The target is a RidA family protein from a Spirochaetales bacterium.

Target sequence: MAKRIIINAEKGSLYSPAVRVGNLIFTRGIIAKDENGNIPADIRSQARLCMESLKQLLEDAGTSIEHSVKILAFVLNLDDRAVFNEVYSEYFHADAPARSCVAVSDLGEGVLLEIECIACMPD

Starting binder, a 69-residue minibinder: MLKLTFKAPEEVDENTSQRYEDDDVRVNILRDDDGDNSAIIRRKGKKIVIQGRARIEFDDDDTATVYVE

Backbone model:
Amino acid sequence: MAKRIIINAEKGSLYSPAVRVGNLIFTRGIIAKDENGNIPADIRSQARLCMESLKQLLEDAGTSIEHSVKILAFVLNLDDRAVFNEVYSEYFHADAPARSCVAVSDLGEGVLLEIECIACMPD
Amino acid sequence: MLKLTFKAPEEVDENTSQRYEDDDVRVNILRDDDGDNSAIIRRKGKKIVIQGRARIEFDDDDTATVYVE
């Protein structure tokens, strides 16, 4: 059986922050909640917090954002994609991961952006 | 060898990792069902990362000490 490692395990949660199977790490959906549970109103601030949260989560798993393989992004409005791309490009320079970015009808109160990631462990 | 002391969680399952942090340091501890534990230690605001095999001692109900080898 493949061994599953639960990254940053949270007692009583319905889903894990991330799960590692072999060399692959699968994150949950990441939204822009700060340490106080607040969601910034603007897309640029939400994008930055999502990317910083992803970066920290991958580091917690023992890897790094440079080891991202696939990004899936959900936006409430496609008009926000250009701003998301500006922030996103600060984290990925060369060898960017595969990506899909799609619009959805609802992400919950105040949420403009949600991302998830599949990454690999470093060699 | 690095020694750090944290407020310990109430329950720790095998094949999980947990994050412990204070104002200065973030520690991620992986507990493996093979008996091999590891730790990743970061100083906040610095680019310094220490990673290695970890031994964990639970000192009382509320604290644990991590030794990174």
């Amino acid at each position: 059986m493949a061994k599953r490692i639960i990254i940053n395990a949270e007692k009583g949660s319905l889903y894990s922050p991330a799960v590692r199977v072999g060399n692959l790490i699968f994150t949950r959906g990441i939204i822009a909640k700060d340490e106080n549970g607040n969601i910034p109103a603007d897309i640029r601030s939400q994008a930055r917090l999502c990317m910083e949260s992803l970066k920290q989560l991958l580091e917690d798993a023992g890897t790094s954002i440079e080891h991202s393989v696939k990004i899936l992004a959900f936006v409430l409005n496609l008009d926000d994609r250009a701003v998301f791309n500006e922030v996103y490009s600060e984290y990925f320079h060369a060898d960017a991961p595969a990506r899909s970015c799609v619009a959805v009808s609802d992400l919950g109160e105040g949420v403009l952006l949600e991302i998830e990631c599949i990454a690999c462990m470093p060699d | 060898m690095l020694k750090l002391t944290f407020k310990a969680p109430e329950e720790v399952d095998e094949n999980t990792s947990q994050r412990y942090e204070d104002d200065d340091v973030r520690v991620n501890i992986l507990r493996d069902d093979d008996g091999d534990n590891s730790a990743i230690i970061r100083r906040k605001g610095k680019k310094i990362v220490i990673q290695g095999r970890a031994r964990i001692e639970f000192d009382d109900d509320d604290t644990a000490t991590v030794y990174v080898e």

All structures and binding effects here come from calculation, with nothing measured at the bench.

The binder is altered by valine in place of Ser17. This second-strand serine pairs its backbone with the target's Ile6, Asn8 and Ala9, packs against Ile7, and makes a further hydrogen bond to the Asn8 backbone. The predicted grip is greatly loosened, and the starting binder remains the working design. No reliable pose emerges, perhaps because valine lacks the hydroxyl that helps secure the paired strands.

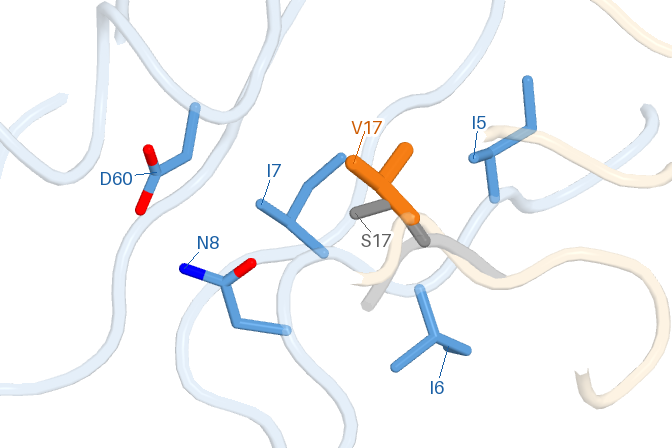
Valine in place of Ser17, near target Ile6, Ile7 and Asn8, with the old side chain gray, the new one orange and target residues blue. The close-ups each come from a single predicted structure, whose polar contacts are dashed; the description keeps to bonds found in a majority of the models.

The next variant has histidine in place of Glu11, a loop residue salt-bridged to the target's Lys11. By the model's reckoning, it binds about as well as the working design and is not kept. Histidine only grazes the lysine, while binder Gln18 gains a hydrogen bond to the backbone of target Ala9. The salt bridge seems dispensable.

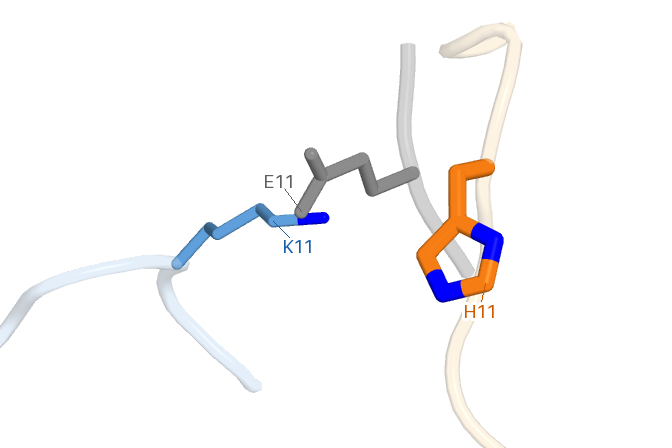
Histidine in place of Glu11, with target Lys11.

Alanine in place of Ser17 changes the residue lying along target Ile6 to Ala9. The predicted verdict is impaired binding, and the mutation is dropped. Again the pose is uncertain. Alanine is smaller than serine, so crowding cannot readily explain both substitutions; the missing hydroxyl is the likelier common cause.

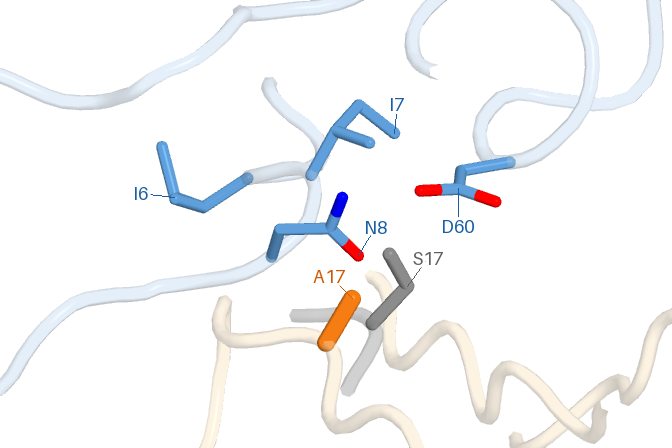
Alanine in place of Ser17, with target Ile6, Ile7, Asn8 and Asp60.

Next comes glutamate in place of Asn15, a second-strand residue that rests against target Lys3 and shares a backbone hydrogen bond with Ile6. The computed call is much weaker binding than the working design, which stands. The variant finds no dependable placement. An acid near a lysine looks attractive, but the longer side chain may fit poorly where the strands meet.

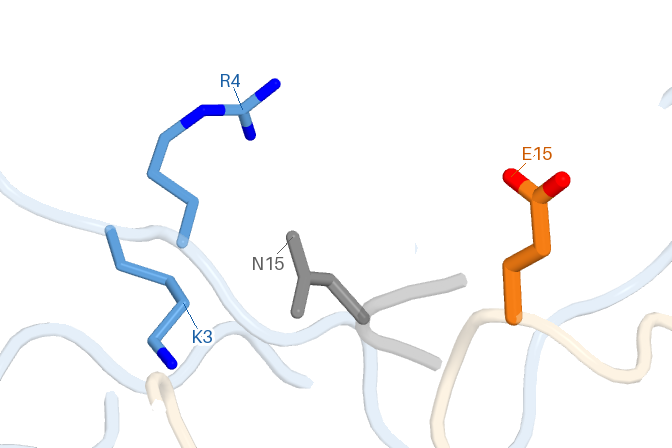
Glutamate in place of Asn15, overlaid on the earlier design's pose beside target Lys3 and Arg4.

Histidine in place of Asn28 alters a third-strand residue that hydrogen-bonds to and packs against Asp60, on a target helix. The variant shows a large loss of predicted affinity and is set aside. Its docking is unresolved. The bulkier ring probably cannot reproduce the way the compact amide meets the carboxylate.

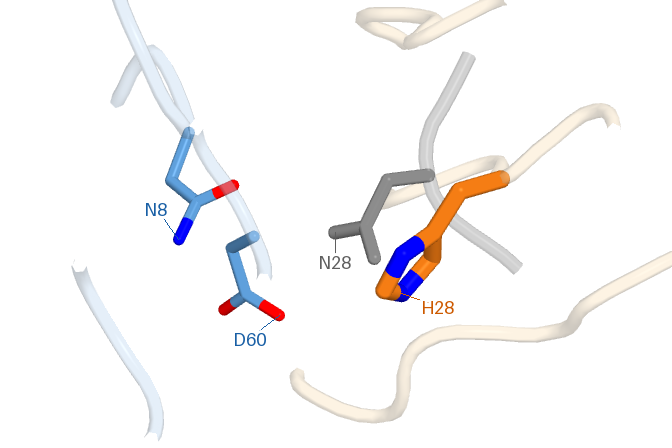
Histidine in place of Asn28, with target Asn8 and Asp60.

Another variant puts arginine in place of Asn15, the neighbor of target Lys3 and Ile6. It should bind far less avidly than the working design, according to the prediction, and is discarded. No convincing complex forms. Since both charges fare badly here, side-chain length is a more plausible problem than repulsion from Lys3 alone.

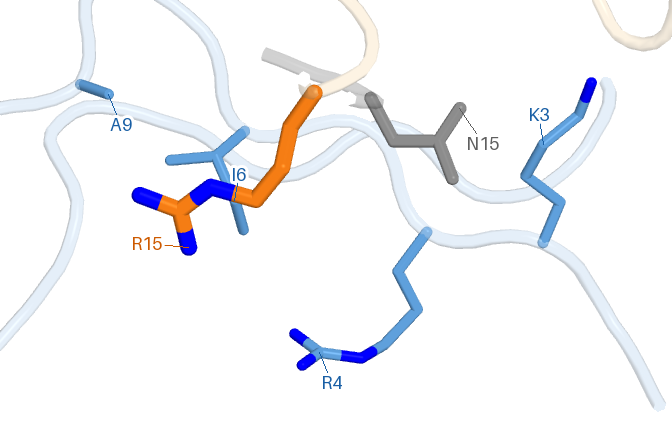
Arginine in place of Asn15, overlaid on the earlier design's pose near target Lys3, Arg4, Ile6 and Ala9.

The binder is altered by glutamine in place of Leu30, which packs from the third strand against target Ile5. Its modelled grip stays about as it was, and leucine is retained. Glutamine still contacts Ile5, presumably through its methylene groups. Binder Arg19 gains a backbone hydrogen bond to target Asn8, while the salt bridges from binder Glu11 to target Lys11 and binder Asp34 to target Lys3 disappear.

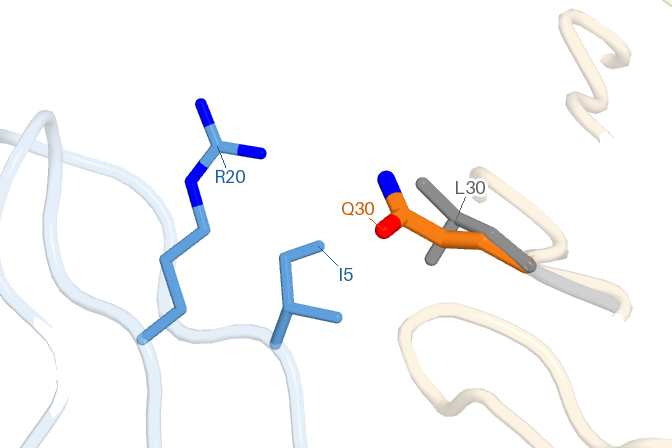
Glutamine in place of Leu30, with target Ile5 and Arg20.

Tyrosine in place of Thr16 changes a second-strand residue that lies against target Ile6 and Ala9. By the model's reckoning, this is a much weaker binder, so the working design is unchanged. The pose is no longer well defined. A large ring may disturb the strand pairing, and threonine's branched shape, which suits a strand, is also lost.

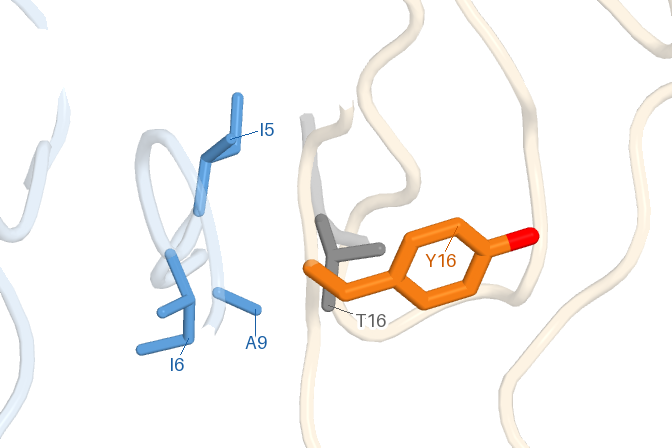
Tyrosine in place of Thr16, with target Ile5, Ile6 and Ala9.

Glycine in place of Asn15 removes the side chain that touches target Lys3, at a residue whose backbone bonds to Ile6. The predicted verdict is improvement, and this variant becomes the working design. The Ile6 bond survives without the Lys3 contact, and binder Gln18 gains a hydrogen bond to the target's Ala9 backbone. Binder Glu11 and Asp33 lose their salt bridges, and Leu30 loses its packing on target Ile5. The contacts alone do not explain the gain, but together with the glutamate and arginine results it suggests that the backbone matters here and a side chain gets in the way.

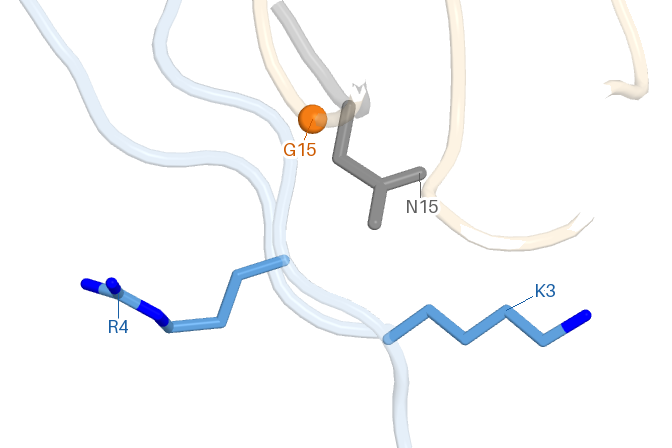
Glycine in place of Asn15, with target Lys3 and Arg4.

The next mutation is glutamate in place of Ser38, a fourth-strand residue with no lasting target contact. The computed call is greatly improved binding, and Glu38 joins Gly15 in the working design. The glutamate forms a salt bridge with target Arg20. Binder Leu30 regains target Ile5, while binder Thr16 leaves target Ile6 and the Gln18 bond to Ala9 lapses. Glutamate probably supplies both the reach and the charge to engage an arginine that serine could not.

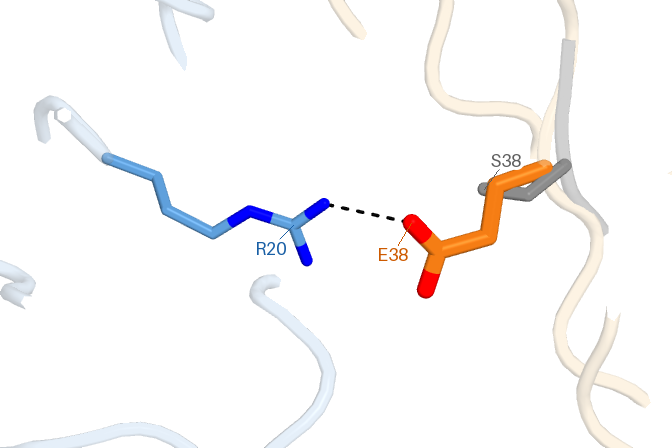
Glutamate in place of Ser38, with target Arg20.

Alanine in place of Ser17 is now tried on this background, where the serine still pairs with target Ile6, Asn8 and Ala9 and packs against Ile7. The result is a large loss of predicted affinity, and serine stays. Once more the binder has no trustworthy pose. The added salt bridge apparently cannot make up for the hydroxyl and its likely bond to the Asn8 backbone.

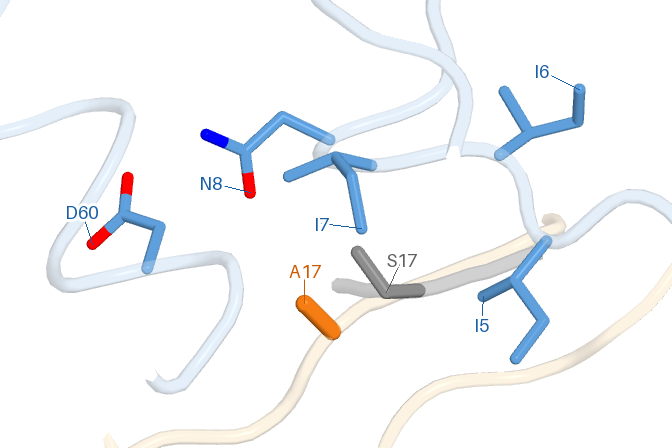
Alanine in place of Ser17, with target Ile5, Ile6, Ile7, Asn8 and Asp60.

Lysine in place of Gln18 alters a second-strand residue that only brushes target Asn8 and Ala9. The mutant is expected to bind about as avidly as the working design and is not adopted. Lysine just skims Asn8, and binder Arg26 picks up packing against target Gln56. With so little contact, either long polar side chain seems acceptable.

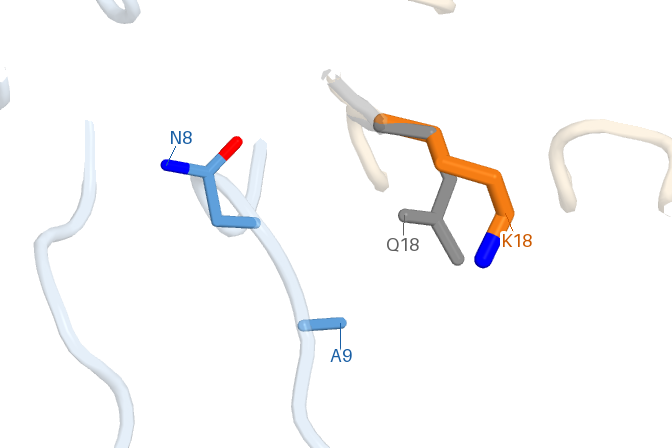
Lysine in place of Gln18, with target Asn8 and Ala9.

The binder is altered by methionine in place of Glu21, a second-strand residue in marginal contact with target Gln56. The predicted grip is loosened, and the mutation is left behind. Methionine makes no persistent target contact, although binder Arg19 now packs against Gln56 and binder Arg42 bonds to the backbone of target Glu59. These changes do not account for the loss; possibly the glutamate helps organize the binder's nearby arginines.

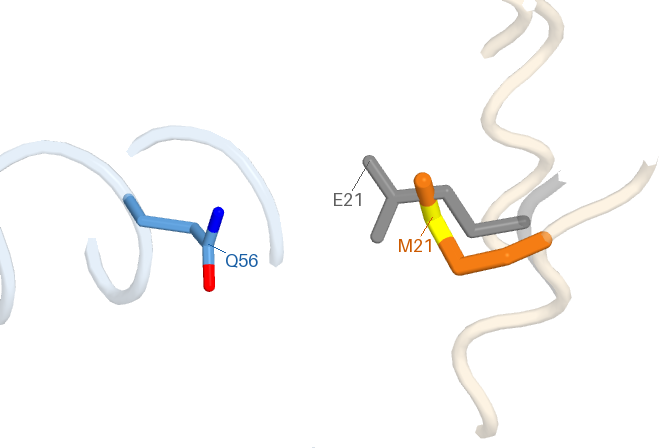
Methionine in place of Glu21, with target Gln56.

Serine in place of Asp32 changes a third-strand residue that packs against target Lys3 and Ile5 and salt-bridges to the lysine. By the model's reckoning, the variant is about as good a binder as the working design, which keeps its aspartate. Serine preserves both packing contacts without the salt bridge, and binder Asp34 now packs against Lys3. That neighboring acid may make the charge at position 32 redundant.

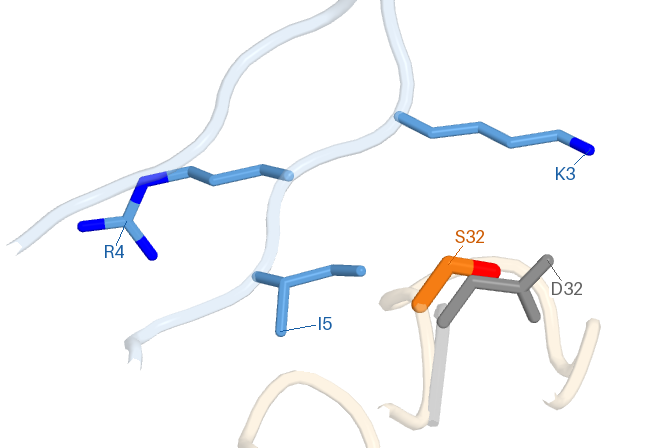
Serine in place of Asp32, with target Lys3, Arg4 and Ile5.

Lysine in place of Arg19 alters a second-strand residue salt-bridged to target Asp60. The predicted verdict is severe impairment, so arginine stays. Lysine keeps the salt bridge and packs against Asp60, and binder Asn28 gains a bond to that residue's backbone. However, binder Ser17 loses its backbone pairing with target Asn8 and Ala9, and binder Arg26 loses its salt bridge to target Glu59. Charge alone appears insufficient: arginine's longer, flat head may hold Asp60 at a spacing that lets the strands pair.

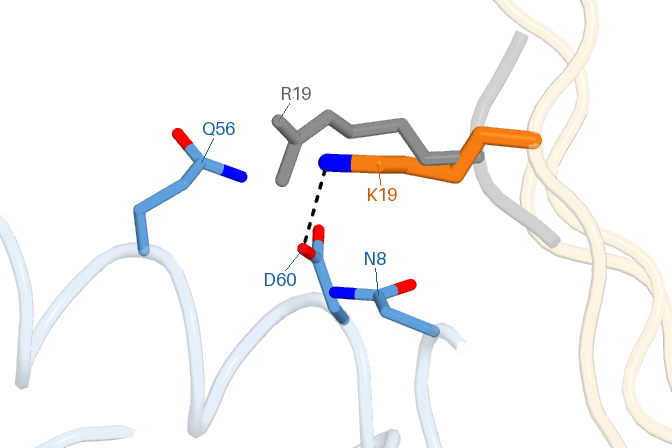
Lysine in place of Arg19, with target Asn8, Gln56 and Asp60.

Next is tryptophan in place of Asp33, a loop residue that scarcely reaches target Arg4. The computed call is weakened binding, and the variant is not carried forward. Tryptophan packs against target Lys3 and hydrogen-bonds to the Arg4 backbone, while binder Gln18 and Arg26 gain contacts with target Ala9 and Gln56, respectively. But binder Asp32 loses its packing and salt bridge with Lys3, and Leu30 comes off target Ile5. The ring seems to win its contacts by displacing its neighbors, and it removes an acid from beside a basic patch.

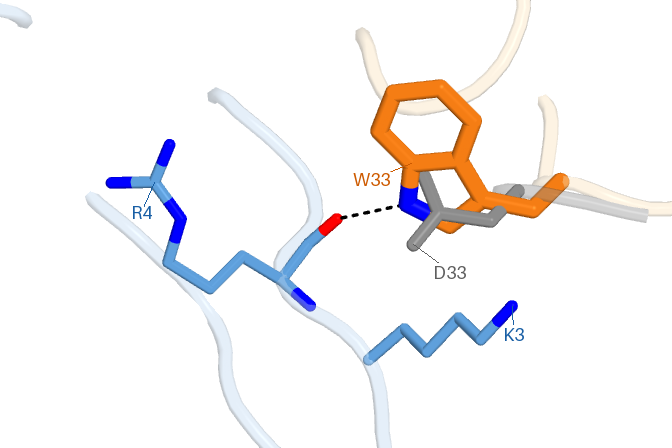
Tryptophan in place of Asp33, with target Lys3 and Arg4.

Serine in place of Arg42 shortens a fourth-strand residue that packs against target Glu59. The variant shows a large loss of predicted affinity and is dropped. Serine makes no sustained target contact, and binder Arg26 trades its Glu59 salt bridge for a hydrogen bond to target Gln56. The two arginines probably work together on this acidic stretch of helix.

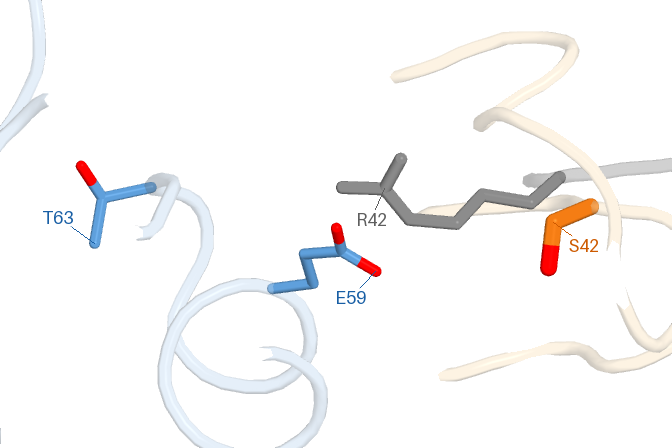
Serine in place of Arg42, with target Glu59 and Thr63.

The best design overall carries glycine in place of Asn15 and glutamate in place of Ser38. It is predicted to bind far better than the starting binder, with a confidently modelled interface.

Final sequence: MLKLTFKAPEEVDEGTSQRYEDDDVRVNILRDDDGDNEAIIRRKGKKIVIQGRARIEFDDDDTATVYVE

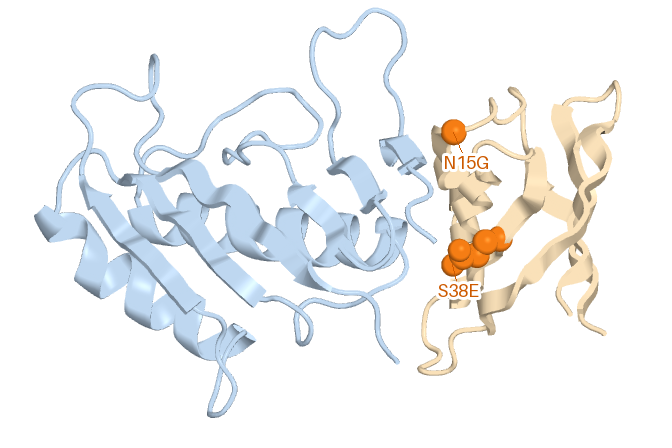
The whole final complex, with the target pale blue, the binder pale orange and the side chains that differ from the start as orange spheres.

Against this target, the predictions favor a binder strand that pairs closely with target Ile6 to Ala9. On the binder, that calls for glycine at 15, a compact residue such as threonine at 16, and serine with its hydroxyl at 17. The target's acidic helix is best met by binder Arg19 and Asn28 at Asp60, and by Arg26 and Arg42 at Glu59. Glutamate at binder position 38, paired with target Arg20, gives the largest predicted gain.

Binder Leu30 covers target Ile5 and Ala61, Asp32 and Asp34 meet target Lys3, and Gln51 bonds to the backbone of target Gly62. Binder positions 11, 18, 30 and 32 each tolerate the one polar replacement tried. The predictions disfavor long or bulky side chains at 15, 16, 28 and 33, loss of the hydroxyl at 17, methionine at 21 and serine at 42. They also disfavor lysine at 19, where keeping the charge and the salt bridge does not preserve the surrounding interface.